# Substitutions in a minibinder against PduA

The target is the bacterial propanediol utilization protein PduA.

Target sequence: MSDVSELRGSALGFVETQGKTAATLAADAMVKAANVRLVTMQQPGGGIITVIVRGDVGAVKAAVDAGEAAAKVVGKVRSAHVIPRPHDDVEDLLERPPVR

Starting binder: MVRLEVDKSKFEKKNAMQQFKVLIREVRKKGFEVLRAVLQPDEEDPKGNSGVAFLRVRSKSGRILLVIAIFSKNGLVSLILLAA

Backbone model:
């Protein structure tokens, strides 16, 4: 069983919110709605927070829908997007942080 | 905190590939070195107007960062900067 997973070919989902409360609710709703992994929740600036999840394409689509819906109850969703099958070069980019 | 802001008007009335080229140019203008750039087209947009760009960049301070840009038929939707 994989312990530290890098699931190449799994879908990517993004929800960008205005405000931390909306992002927190989005992230909670996303992981509860479907079998997805929370990859990151980062604030690039200006009170805008991005929540990124990965998993099977159906799961990621369901998660993003749920996260967007939950965030809209309390705040503003600036964008939501799903990449069903990331390109290998995208995967290489995501996996080449200066971690080594 | 590192910030990256671009003029969204420069992305309007362009397909995803054109917006990708604009993004690279604008990121360089802000002092970032573009180490790698990939465009992921939106499979649900056969016209090629939307997609997601991923850039690995080096800041002026030498930090390696990930830039994610979401393009639509109406231009740049989102510009995300993450710590690599």
């Amino acid at each position: 069983m994989s312990d530290v997973s890098e699931l190449r070919g799994s879908a990517l989902g993004f929800v960008e919110t205005q405000g931390k409360t909306a992002a927190t609710l989005a992230a909670d709703a996303m992981v509860k709605a479907a079998n997805v992994r929370l990859v990151t929740m980062q604030q690039p600036g200006g009170g805008i927070i991005t929540v990124i999840v990965r998993g099977d394409v159906g799961a990621v689509k369901a998660a993003v829908d749920a996260g967007e819906a939950a965030a809209k109850v309390v705040g503003k969703v600036r964008s939501a997007h799903v990449i069903p099958r990331p390109h290998d070069d995208v995967e290489d980019l995501l996996e080449r942080p200066p971690v080594r | 905190m590192v910030r990256l802001e671009v003029d969204k008007s420069k992305f309007e009335k362009k397909n995803a590939m054109q917006q990708f080229k604009v993004l690279i140019r604008e990121v360089r203008k802000k002092g970032f070195e573009v180490l790698r750039a990939v465009l992921q087209p939106d499979e649900e947009d056969p016209k090629g107007n939307s997609g997601v760009a991923f850039l690995r960049v080096r800041s002026k301070s030498g930090r390696i960062l990930l830039v994610i840009a979401i393009f639509s038929k109406n231009g740049l939707v989102s510009l995300i900067l993450l710590a690599a």

All structures and outcomes here are computed predictions, not laboratory measurements.

## Step 1: L79F

With L79F, the binder is predicted to be on par with the starting design. Position 79, in the binder's fourth strand, only grazes target E16 with either side chain, so the ring finds little to do. Elsewhere, binder R56 reaches target P97, while binder S78 loses its hydrogen bond to target E16. The starting sequence remains the working design.

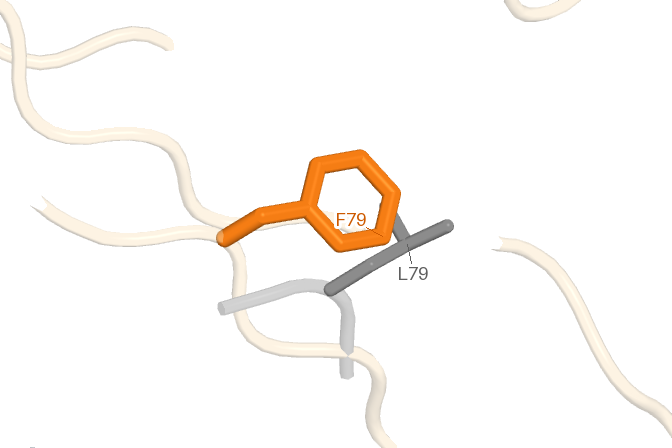
L79F, with the old side chain gray and the new one orange; target residues, blue in other close-ups, are too distant to appear. Each close-up shows one of several predicted models, with close polar atoms joined by dashes; a bond that most other predictions lack is treated as absent in the text.

## Step 2: Q40I

If Q40I is applied, predicted binding drops sharply. From the first strand, binder Q40 rests against target I83, P86 and H87 and hydrogen-bonds to the backbone of target R85 and H87. Isoleucine's side chain cannot make such bonds, a plausible cause, though the variant has no reliable bound structure to inspect. Q40 stays.

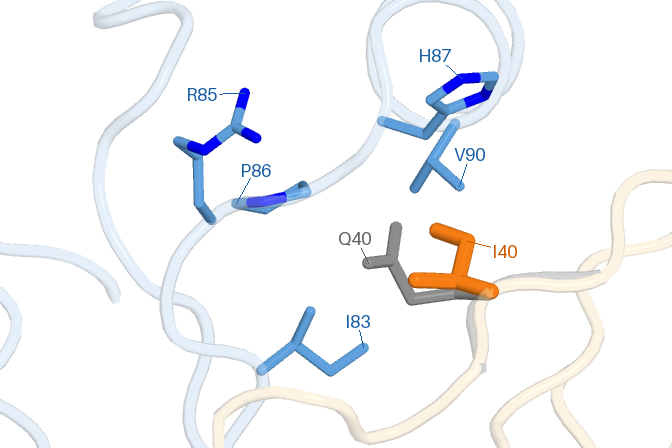
Q40I, laid onto the earlier design's pose, with target I83, R85, P86, H87 and V90.

## Step 3: I70F

The computed effect of I70F is strongly favorable. In the third strand, isoleucine contacts only target H81, whereas phenylalanine also reaches target F14 and I83. The broad ring probably covers this aromatic and aliphatic patch more fully. Binder S78 also trades a hydrogen bond with target E16 for one with H81, and binder L82 meets target T50. F70 joins the working design.

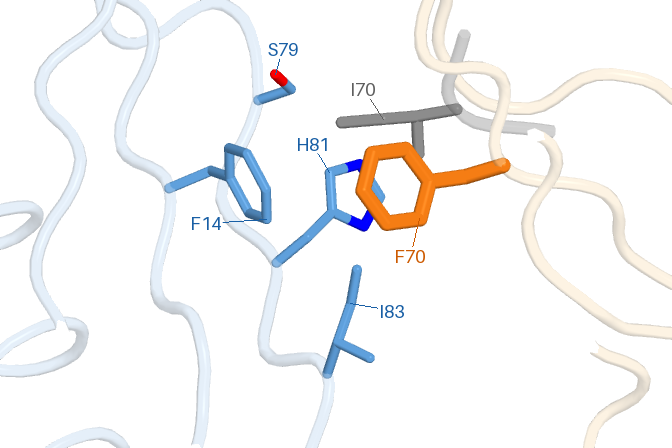
I70F with target F14, S79, H81 and I83.

## Step 4: Q40W

Placed in the working design, Q40W seems highly unfavorable to predicted binding. Binder Q40 now bonds to the side chain of target H87 as well as the backbone of R85 and H87. Tryptophan has a hydrogen-bond donor, but its bulky ring presumably cannot imitate the slim amide. The variant cannot be confidently placed on the target and is dropped.

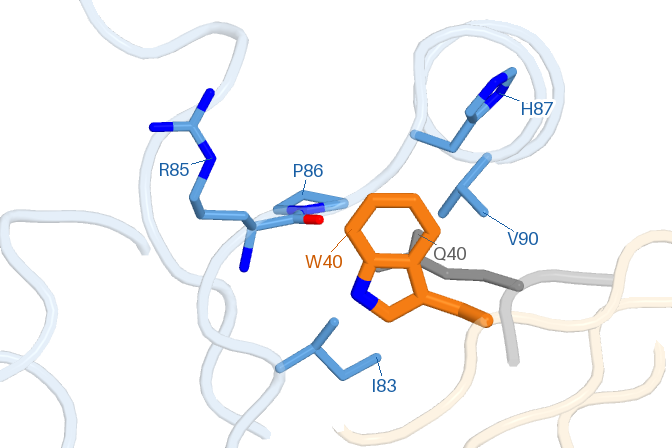
Q40W with target I83, R85, P86, H87 and V90.

## Step 5: V2L and S78Y

The thing to know about V2L with S78Y is that the pair greatly weakens the modelled interaction. In the binder's N-terminal loop, L2 merely brushes the target, much as valine does. In the fourth strand, Y78 gives up serine's hydrogen bond and packing with target H81, instead bonding to target E16 and R78 and lying against E16 and S79. Binder L81 also loses target P44.

New hydrogen bonds therefore do not guarantee improvement. Losing the H81 contact may matter, but neither substitution is tested alone, and neither is kept.

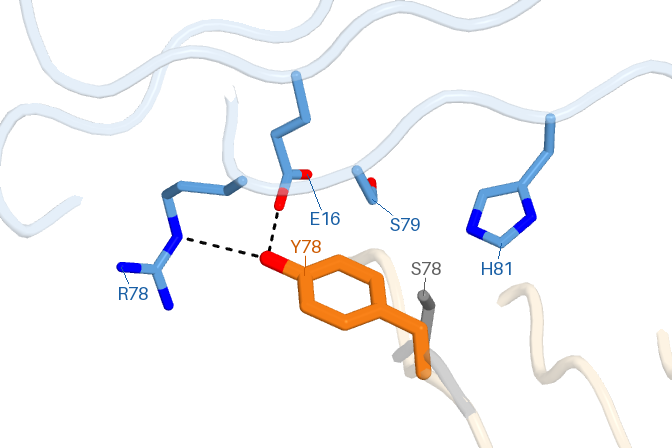
S78Y with target E16, R78, S79 and H81.

## Step 6: L81F

The L81F variant is expected to bind about as tightly as the working design. Leucine, in the fourth strand, sits against target P44, while phenylalanine only skims P44 and T50. The lighter contact has no evident cost or benefit, and L81 stays.

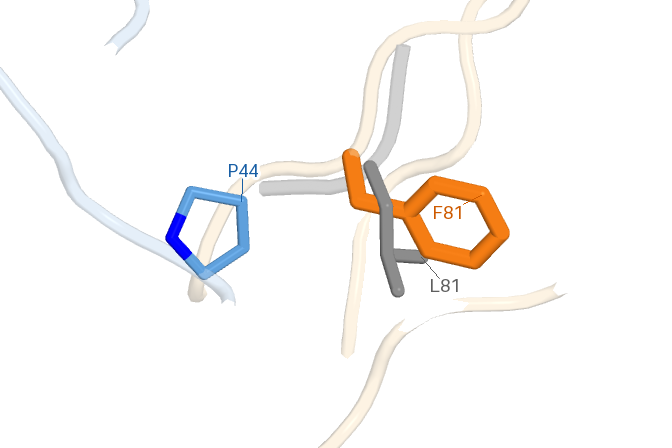
L81F beside target P44.

## Step 7: Q40L

If the binder takes Q40L, predicted binding falls steeply. Leucine is close to glutamine in size but lacks the amide that bonds to target R85 and H87, suggesting that filling the space is not enough. No trustworthy bound arrangement emerges to confirm this, and Q40 is retained.

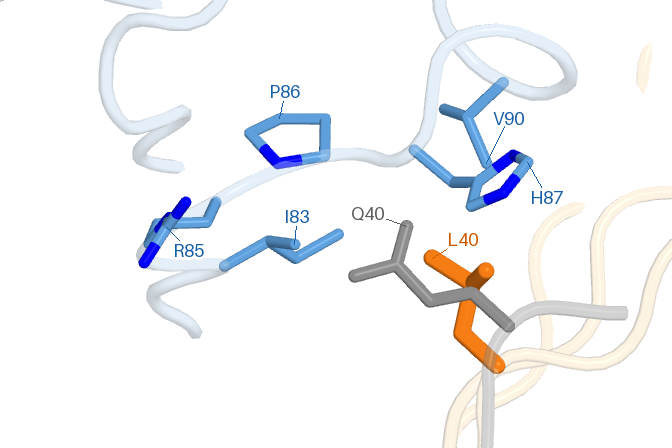
Q40L with target I83, R85, P86, H87 and V90.

## Step 8: M1D and A84Q

The joint effect of M1D and A84Q is favorable for predicted binding. They sit at opposite ends of the binder chain. D1 keeps methionine's contact with target G45, and Q84 reaches target R96, where alanine has no steady partner. Binder V2 also gains a backbone-to-backbone hydrogen bond with target P44, and binder L66 meets target L93. Better seating of either end could explain the gain, so neither takes sole credit. Both are carried forward.

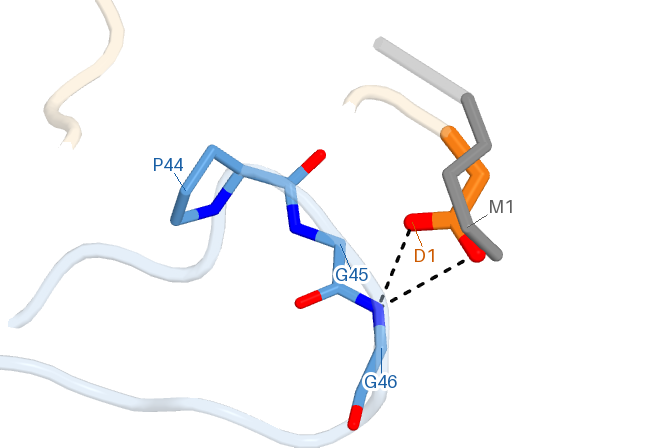
M1D with target P44, G45 and G46.

## Step 9: Q40M

Q40M appears to be very unfavorable to modelled binding. Methionine lies against target I83, P86, H87 and V90, yet makes none of glutamine's hydrogen bonds. The salt bridge from binder E43 to target R85 also disappears, along with some packing by binder V52 and F54. Because position 40 stays well packed, this is good evidence that its polar bonds matter. The substitution is discarded.

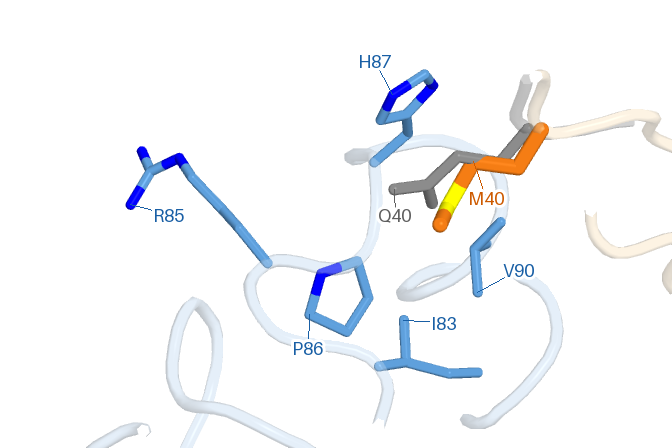
Q40M with target I83, R85, P86, H87 and V90.

## Step 10: R3T

The point about R3T is that it strengthens the predicted interaction. In the binder's N-terminal loop, the long arginine only grazes target G45, G46 and I48. Threonine settles against G45, and binder V2 adds a second backbone hydrogen bond, to that same glycine. Glycines leave the main chain accessible, and a compact side chain may let the two loops draw together. T3 enters the working design.

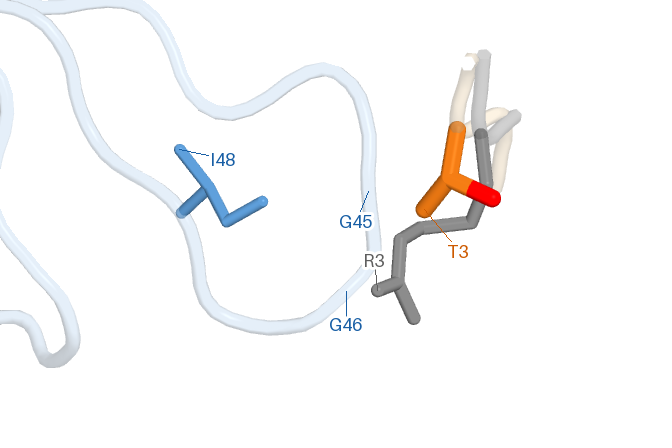
R3T with target G45, G46 and I48.

## Step 11: V77E

With V77E, computed binding is level with the working design. Valine, in the fourth strand, leans on target H81, which glutamate scarcely reaches. That contact seems dispensable, perhaps because binder F70 and S78 also engage the histidine. V77 stays.

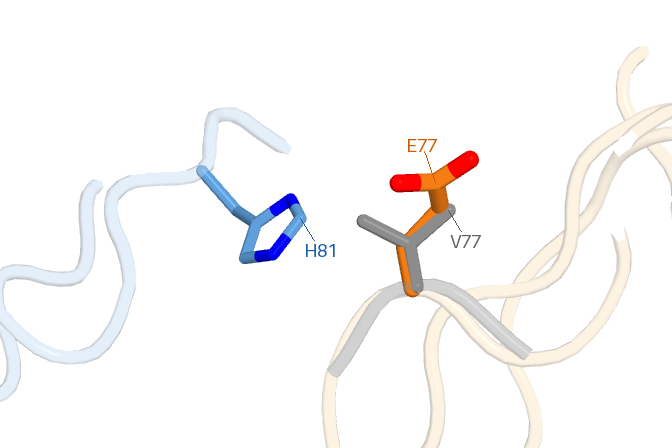
V77E beside target H81.

## Step 12: V2I

If V2I is applied, binding is expected to stay flat. Both residues make the same backbone hydrogen bonds to target P44 and G45. These run through the main chain, so a similar beta-branched side chain can plausibly preserve them while adding nothing. V2 is retained.

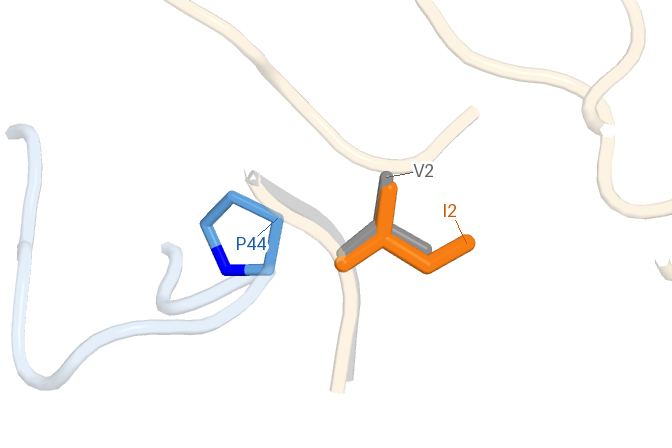
V2I beside target P44.

## Step 13: L81W

The predicted effect of L81W is unfavorable. Like phenylalanine before it, tryptophan makes only glancing contact with target P44. This time, however, binder V2 loses both backbone bonds to target P44 and G45, and binder D1 loses its bond to the backbone of target G46. The larger ring probably disturbs the pairing of these loops. L81 stays.

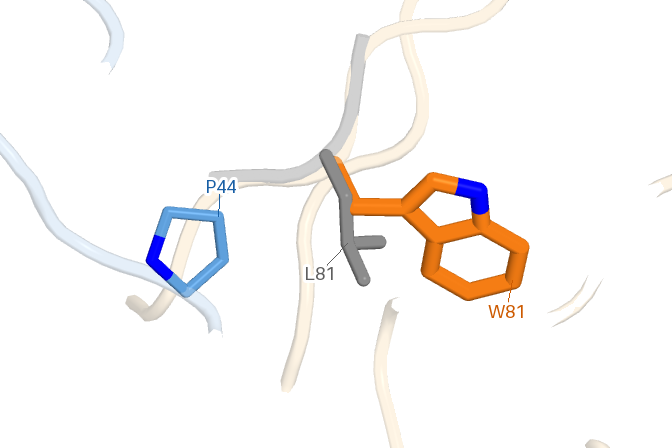
L81W beside target P44.

## Step 14: V38H

In the working design, V38H seems strongly unfavorable to computed binding. From the first strand, valine fits against D89 and L93 on a target helix, while histidine keeps only D89. Binder F54 loses target L94, although binder L66 picks it up, and binder E43 loses its hydrogen bond to target H87. A larger, more polar ring appears ill suited to this leucine-lined face. V38 is kept.

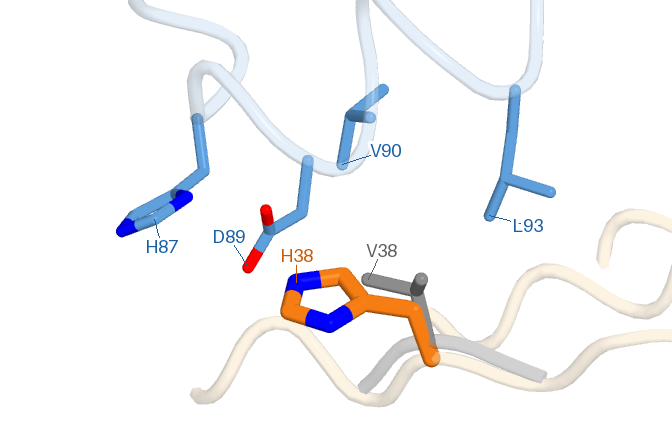
V38H with target H87, D89, V90 and L93.

## Step 15: L82F

What matters about L82F is that it weakens the modelled interaction. Leucine, in the fourth strand, nestles against target Q42, T50 and I52. Phenylalanine loses T50, and the backbone of binder A83 no longer bonds to target Q42. The rigid ring may nudge the end of the strand out of place. L82 remains.

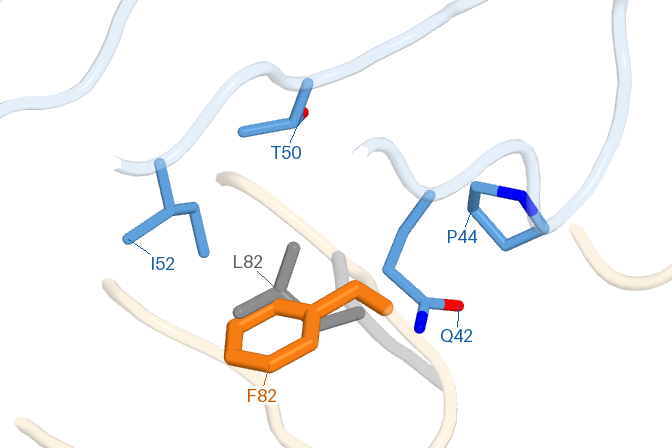
L82F with target Q42, P44, T50 and I52.

## Step 16: V2S

The V2S variant is predicted to bind more loosely than the working design. Both backbone bonds to target P44 and G45 vanish, and binder D1 and T3 lose their hold on the same loop. Side chains can influence main-chain bonds: valine and isoleucine favor an extended backbone, which serine may support less well. V2 stays.

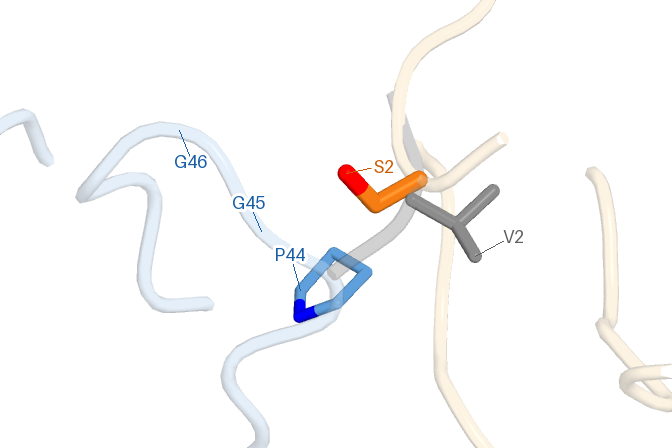
V2S with target P44, G45 and G46.

## Step 17: Q40S

If Q40S is applied, predicted binding goes down. Serine is polar but apparently too short to bond to the backbone of target R85 and H87, and it hardly reaches H87 and V90. Binder E43 and F54 each lose a contact, while binder R36 gains a salt bridge to target D89. That bridge may help explain why the drop is milder than with the other replacements here. Q40 is kept.

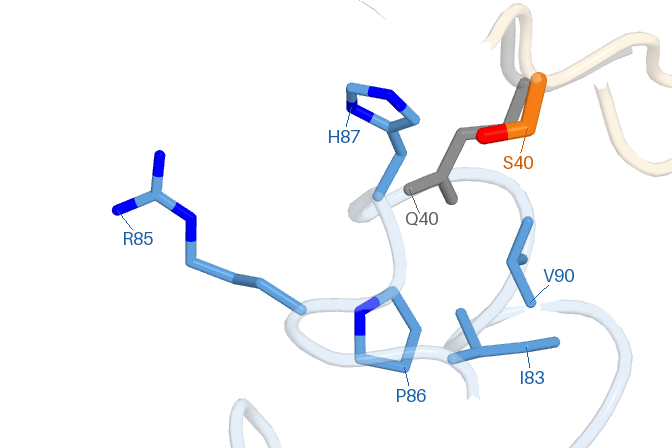
Q40S with target I83, R85, P86, H87 and V90.

## The final design

The best design of the series carries M1D, R3T, I70F and A84Q, and its predicted binding is far better than that of the start.

Final sequence: DVTLEVDKSKFEKKNAMQQFKVLIREVRKKGFEVLRAVLQPDEEDPKGNSGVAFLRVRSKSGRILLVIAFFSKNGLVSLILLAQ

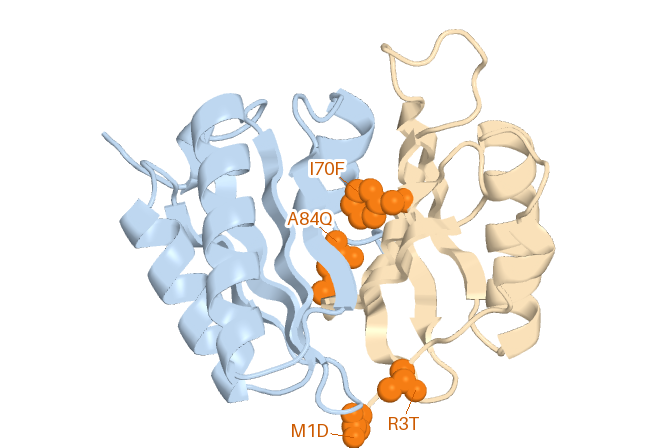
The final complex, with the target pale blue, the binder pale orange and the side chains that differ from the start as orange spheres.

## What PduA wants from a binder

The predictions favor glutamine at binder position 40, where its amide reaches the backbone of target R85 and H87. Hydrophobic, bulky and shorter replacements all fare worse. They also favor an aromatic ring at binder position 70, spanning target F14, H81 and I83.

Elsewhere, moderate hydrophobic size is preferred. Binder V38, alongside F54, covers the target helix around L93, and binder L82 fits against target Q42, T50 and I52. At the binder's N-terminus, valine or isoleucine at position 2 and a compact threonine at 3 support backbone pairing with target P44 and G45. Binder D1 and Q84 are supported only as a pair.

The substitutions tried at binder positions 77 and 79 make little difference. The predictions argue against histidine at 38, tryptophan at 81, phenylalanine at 82, serine at 2 and the combination of V2L with S78Y, each of which costs existing packing and hydrogen bonds.